# Design review: a nanobody against a Leptospira DUF5615 domain-containing protein

Target, the DUF5615 domain-containing protein from Leptospira: MLLYDANLSPNLVEHLSDIFPNSKHVFSLGIQSSDELIWEKAYEKKLIIVTKDNDFNKILEKKGFPPKIIQIKRGNCSTSSVVTLLKENCETIIAFTKNPEAGILFLV

Starting nanobody, numbered sequentially along its chain: QVQLVESGGGMVQPGGSLRLSCAASGFTVSDAFMHWVRRAPGKGPEWVSTILPGSDETYYADSVKGRFTISRDNAKNTLYLQMNSLKPEDTALYYCAKSKVGMVYGPGPYDYWGQGTQVTVSS

All structures and binding effects described here are computed, and none is measured.

## 1. M103Y

The first mutant carries M103Y in the binder's CDR3, where methionine rests against target F96, A102 and L105. The model predicts impaired binding, so the starting sequence remains the working design. Tyrosine keeps those neighbours, reaches target N99 and hydrogen-bonds to the F96 backbone. These added contacts do not explain the loss.

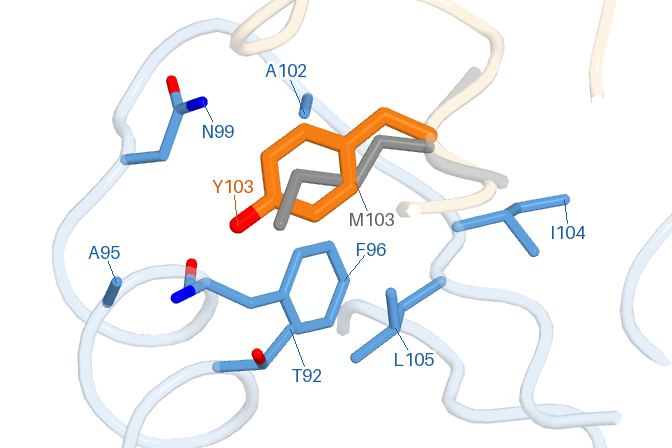
Binder M103Y, with the old side chain gray and the new one orange, beside target F96, N99, A102 and L105 in blue. Throughout, dashed lines are the polar contacts of just the one model drawn; the discussion ignores those that don't recur across predictions.

## 2. V101I and V104E

Binder V101 touches target T92. Binder V104 lies against target I104 and F106 and makes backbone hydrogen bonds with target G103 and I104. The predicted verdict on the pair is strongly destabilizing for binding. The mutant has no reliable modelled placement. Burying a charged glutamate among hydrophobic side chains is a plausible cause, though neither mutation is tested alone.

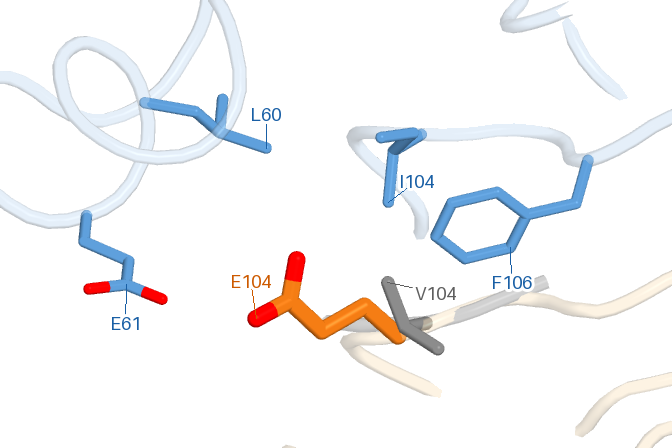
Binder V104E with target L60, E61, I104 and F106.

## 3. L52I, G102A and V104I

All three binder positions meet target F106: L52 in CDR2 and V104 through packing, G102 through a backbone hydrogen bond. Edited this way, the binder is expected to bind far more strongly, and this mutant becomes the working design.

Those contacts persist, and the new alanine adds a methyl group against target F106. Binder Y59 gains packing with target N57, while binder Y105 loses its packing with target E61. Fuller hydrophobic cover around F106 may help, but this comparison cannot divide the credit.

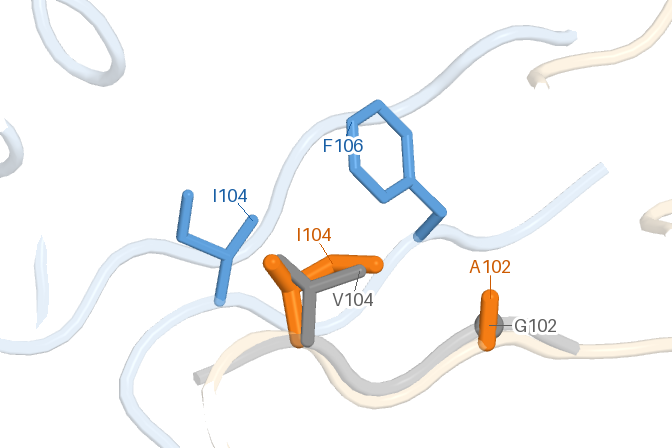
Binder V104I and G102A with target I104 and F106.

## 4. S55N

Binder S55, in CDR2, has no consistent contact with the target. Computed binding for S55N is essentially unaltered, and serine stays. Asparagine only grazes target N54 and K73, while binder E57 trades its salt bridge to K73 for a hydrogen bond to N54. The polar gains and losses may roughly cancel.

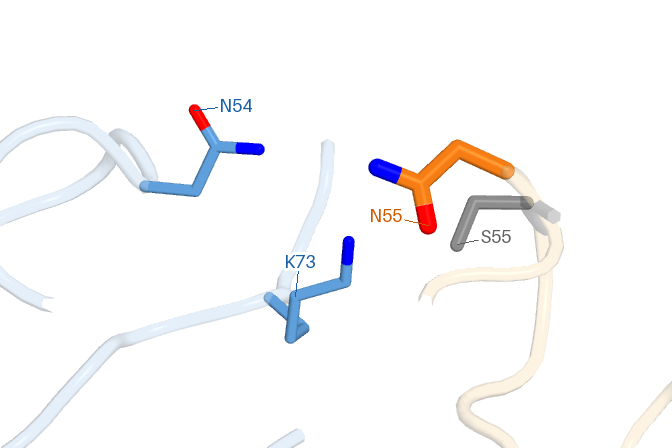
Binder S55N with target N54 and K73.

## 5. F33L

Binder F33, in CDR1, sits against target F106 and V108. With F33L introduced, predicted affinity falls sharply. Leucine still touches both, but binder Y59, V101 and Y105 lose their packing with target N57, L105 and L60, respectively. Binder E57 now meets target F106, and binder K100 forms a backbone hydrogen bond with target V108. The smaller side chain may let the whole binder settle differently.

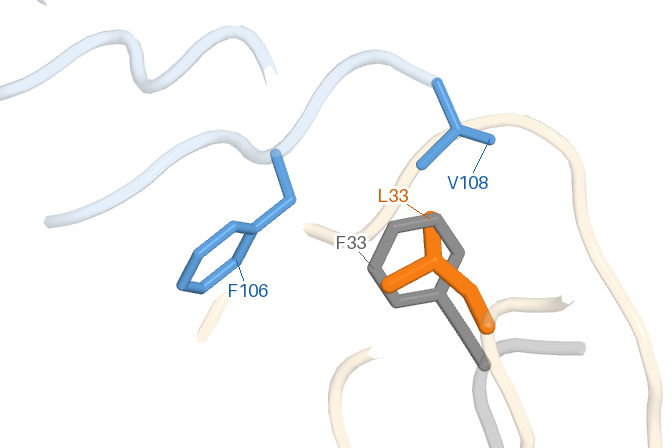
Binder F33L with target F106 and V108.

## 6. F33I

A beta-branched isoleucine replaces the same binder ring, which contacts target F106 and V108. In the model, this mutant associates far less readily than the working design. Isoleucine reaches only V108, and the backbone bond from binder K100 appears again. Binder V101, Y105 and P107 lose contacts with target L105, I104 and N99, respectively. Both aliphatic replacements suggest that the flat ring helps seat CDR3.

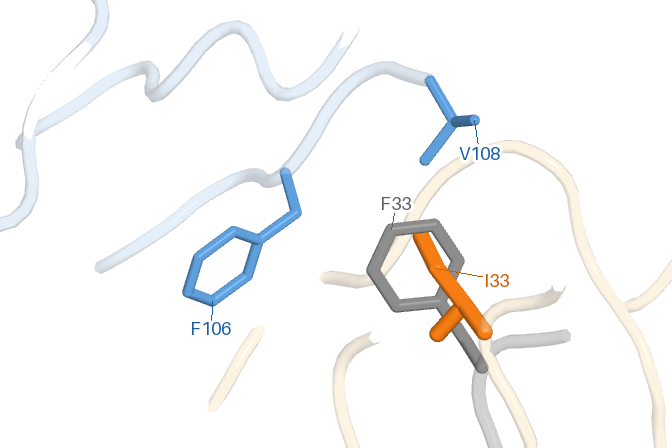
Binder F33I with target F106 and V108.

## 7. A102G

This mutation restores glycine at binder A102, which both packs against target F106 and hydrogen-bonds to its backbone. The model predicts greatly impaired binding. The hydrogen bond survives, but the packing disappears. Binder P107 also loses target E101, while binder Y105 regains packing with target E61. This single reversal shows that alanine matters in the working design, perhaps by filling a small space or by restraining the loop.

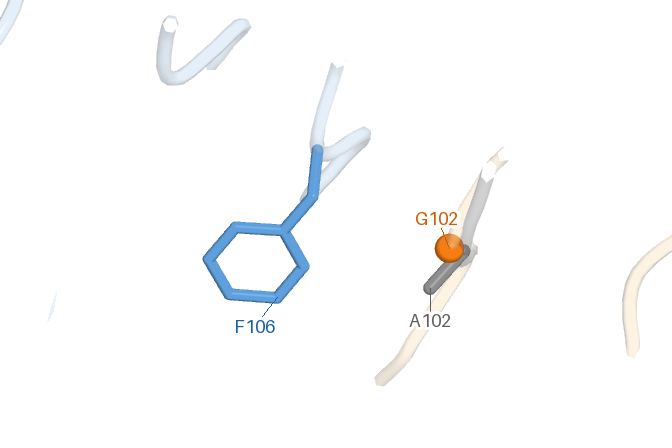
Binder A102G with target F106.

## 8. F33W, I104V and G106W

Binder F33 contacts target F106 and V108, binder I104 lies on target I104 and F106, and binder G106 brushes target E101 and A102. The combination is predicted to be strongly destabilizing for binding. No dependable bound arrangement emerges. Two bulky tryptophans could crowd the interface, and valine offers less hydrophobic surface, but their effects cannot be separated.

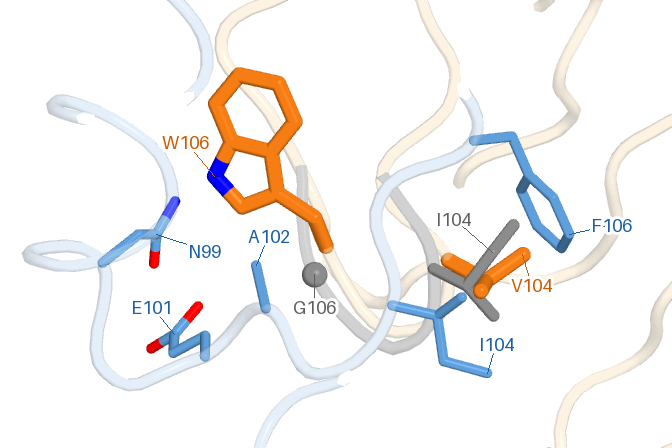
Binder I104V and G106W with target E101, A102, I104 and F106.

## 9. F33Y and I104F

Binder F33 and I104 both touch target F106, and the isoleucine also pairs with the backbone of target G103 and I104. With an added hydroxyl at one position and a ring at the other, the binder is expected to bind far less strongly. Its position on the target is uncertain. Either the polar group or the extra bulk might disturb the close fit.

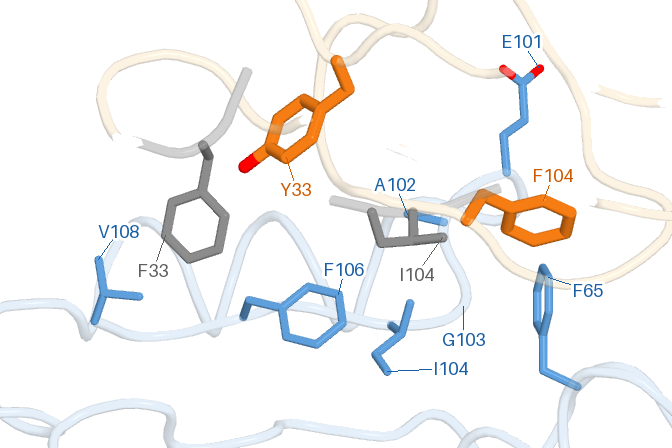
Binder I104F and F33Y with target F65, G103, I104, F106 and V108.

## 10. I104G

This mutation removes the side chain that binder I104 lays across target I104 and F106. Computed binding is much weaker, and the model finds no convincing complex. Glycine can still form backbone hydrogen bonds in principle, so lost hydrophobic packing and a more flexible CDR3 are the likely costs.

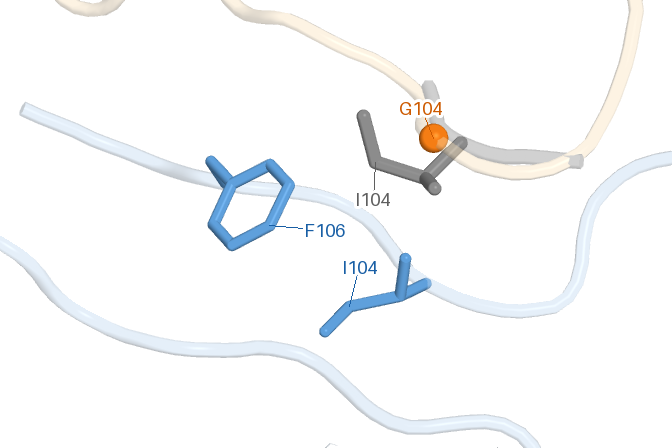
Binder I104G with target I104 and F106.

## 11. A102F

A large ring is added to binder A102, which meets target F106 through both backbone and side chain. With A102F introduced, predicted affinity drops steeply.

Phenylalanine keeps both contacts. Binder F33 gains target L107, and binder P53 and K100 gain target V108. However, binder I104 loses its backbone bond to target G103, and binder Y59 and V101 lose packing with target N57 and L105. The ring appears to push the binder toward the target's C-terminus. Since glycine also fares poorly, the position seems to suit a small side chain.

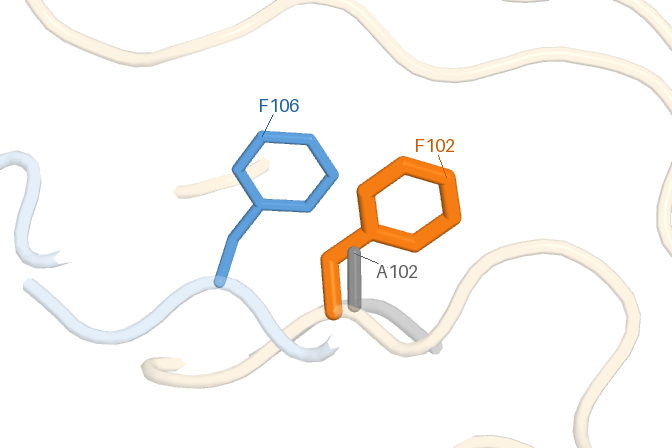
Binder A102F with target F106.

## 12. F33Y, E57Q and Y105R

Binder F33 touches target F106 and V108, binder E57 forms a salt bridge with target K73, and binder Y105 rests on target L60 and I104. The mutant is modelled to associate far less readily than the working design, with no trustworthy pose. Glutamine lacks the charge for a salt bridge, and arginine brings charge to a hydrophobic patch. Either could contribute, as could the hydroxyl at position 33.

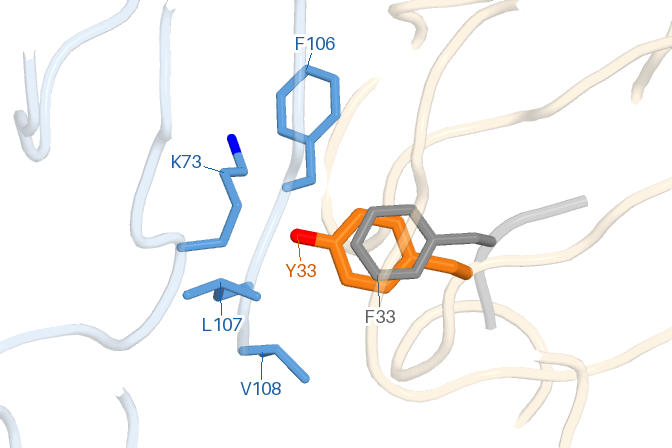
Binder F33Y with target K73, F106, L107 and V108.

## 13. Y59H, A102W and P107N

Binder Y59 hydrogen-bonds to target N57 and touches N57 and F106. Binder A102 also meets target F106, while binder P107 rests on target E101 and makes a backbone hydrogen bond to target N99. The model predicts severely impaired binding and cannot place the binder reliably. Crowding by tryptophan would agree with the A102F result, although the other mutations may share the blame.

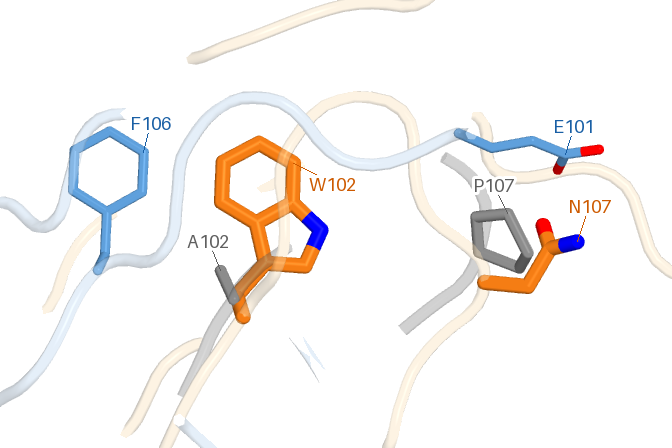
Binder A102W and P107N with target E101 and F106.

## 14. V101A and M103Y

In the working design, binder V101 contacts target L105 and L107, and binder M103 contacts target F96, A102 and L105. The predicted verdict is stabilizing for binding, and both mutations enter the working design.

Alanine only skims target N89, T92 and L105 through L107. Tyrosine keeps methionine's partners, adds target T92 and hydrogen-bonds to the backbones of T92 and F96. Binder Y59 loses packing with target N57, as does binder A102 with target F106, so that alanine's value may go beyond direct contact.

M103Y alone is unfavorable in the starting design. A smaller neighbour may give the ring room, but the mutations from mutant 3 are also present and could account for the difference.

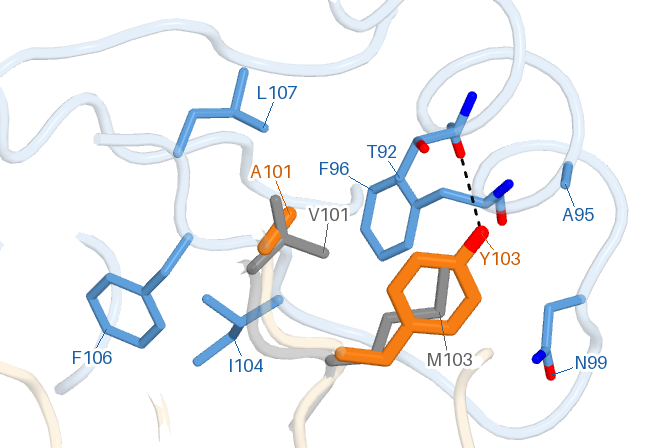
Binder M103Y and V101A with target T92, F96, F106 and L107.

## 15. I52V, A102L and P107T

Binder I52 touches target F106, binder A102 pairs with the F106 backbone, and binder P107 contacts target N99 and E101. With these mutations, the binder is expected to bind much less strongly. No clear binding mode is found. Leucine may be too large for position 102, though trimming position 52 or losing proline's rigidity could also matter.

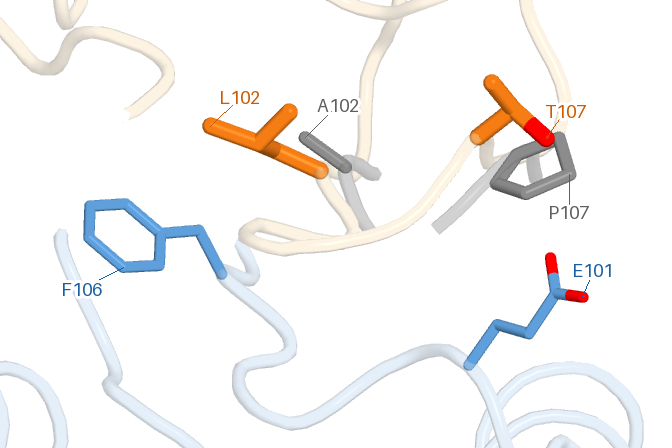
Binder A102L and P107T with target E101 and F106.

## 16. A101S and Y105S

Binder A101 makes only glancing contacts, whereas binder Y105 covers target L60 and I104 and hydrogen-bonds to target E61. Computed binding for the double serine mutant is far weaker, and its placement is unresolved. Losing the tyrosine's broad surface seems the likelier cause, but A101S is not tested separately.

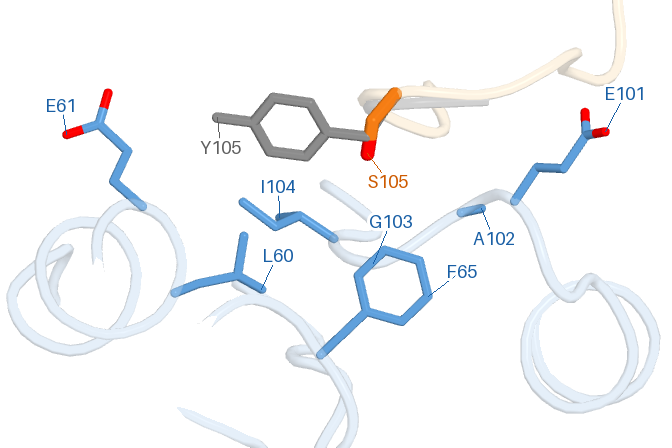
Binder Y105S with target L60, E61, F65 and I104.

## 17. I52L

This mutation returns binder I52, which sits against target F106, to the original leucine. With I52L introduced, predicted affinity rises, and the mutant becomes the working design. Leucine touches the same target residue, so the contacts do not explain the gain. Its branching may simply fit the ring better, which hints that mutant 3 owes its improvement to its other mutations.

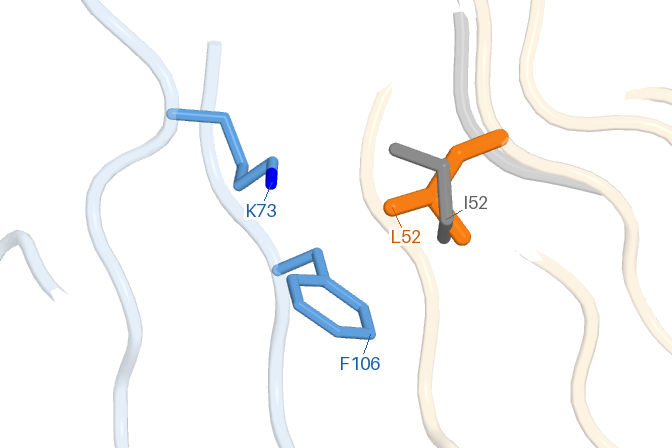
Binder I52L with target K73 and F106.

## The final design and what the target favors

Mutant 17 is the best design overall. It differs from the start by V101A, G102A, M103Y and V104I, has a confidently modelled interface, and is predicted to bind far more strongly.

Final sequence: QVQLVESGGGMVQPGGSLRLSCAASGFTVSDAFMHWVRRAPGKGPEWVSTILPGSDETYYADSVKGRFTISRDNAKNTLYLQMNSLKPEDTALYYCAKSKAAYIYGPGPYDYWGQGTQVTVSS

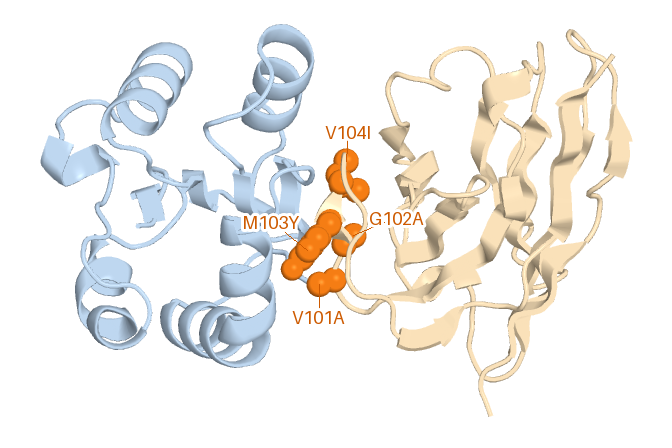
The whole final complex, with the target pale blue, the binder pale orange and the side chains that differ from the start as orange spheres.

The predictions favor a CDR3 that pairs with the target's C-terminal strand, with binder positions 102 and 104 making backbone hydrogen bonds to target G103, I104 and F106. Binder position 102 does best with alanine, ahead of both glycine and phenylalanine. Position 104 suits a branched hydrophobic residue, although isoleucine's advantage over valine is never isolated.

Around target F106, the favored binder residues are F33, L52 and Y59, with E57 nearby bridging to target K73. Binder Y103 fits by target T92 and F96 when accompanied by A101 and the other retained mutations. Binder Y105 covers target L60 and I104, and binder P107 meets target N99 and E101. Support for E57, Y59, Y105 and P107 is less direct, since they change only in combinations.

The predictions argue against leucine or isoleucine at binder position 33, glycine at 102 or 104, and bulk at 102. More tentatively, they disfavor charge at 104 or 105 and a small polar residue at 105.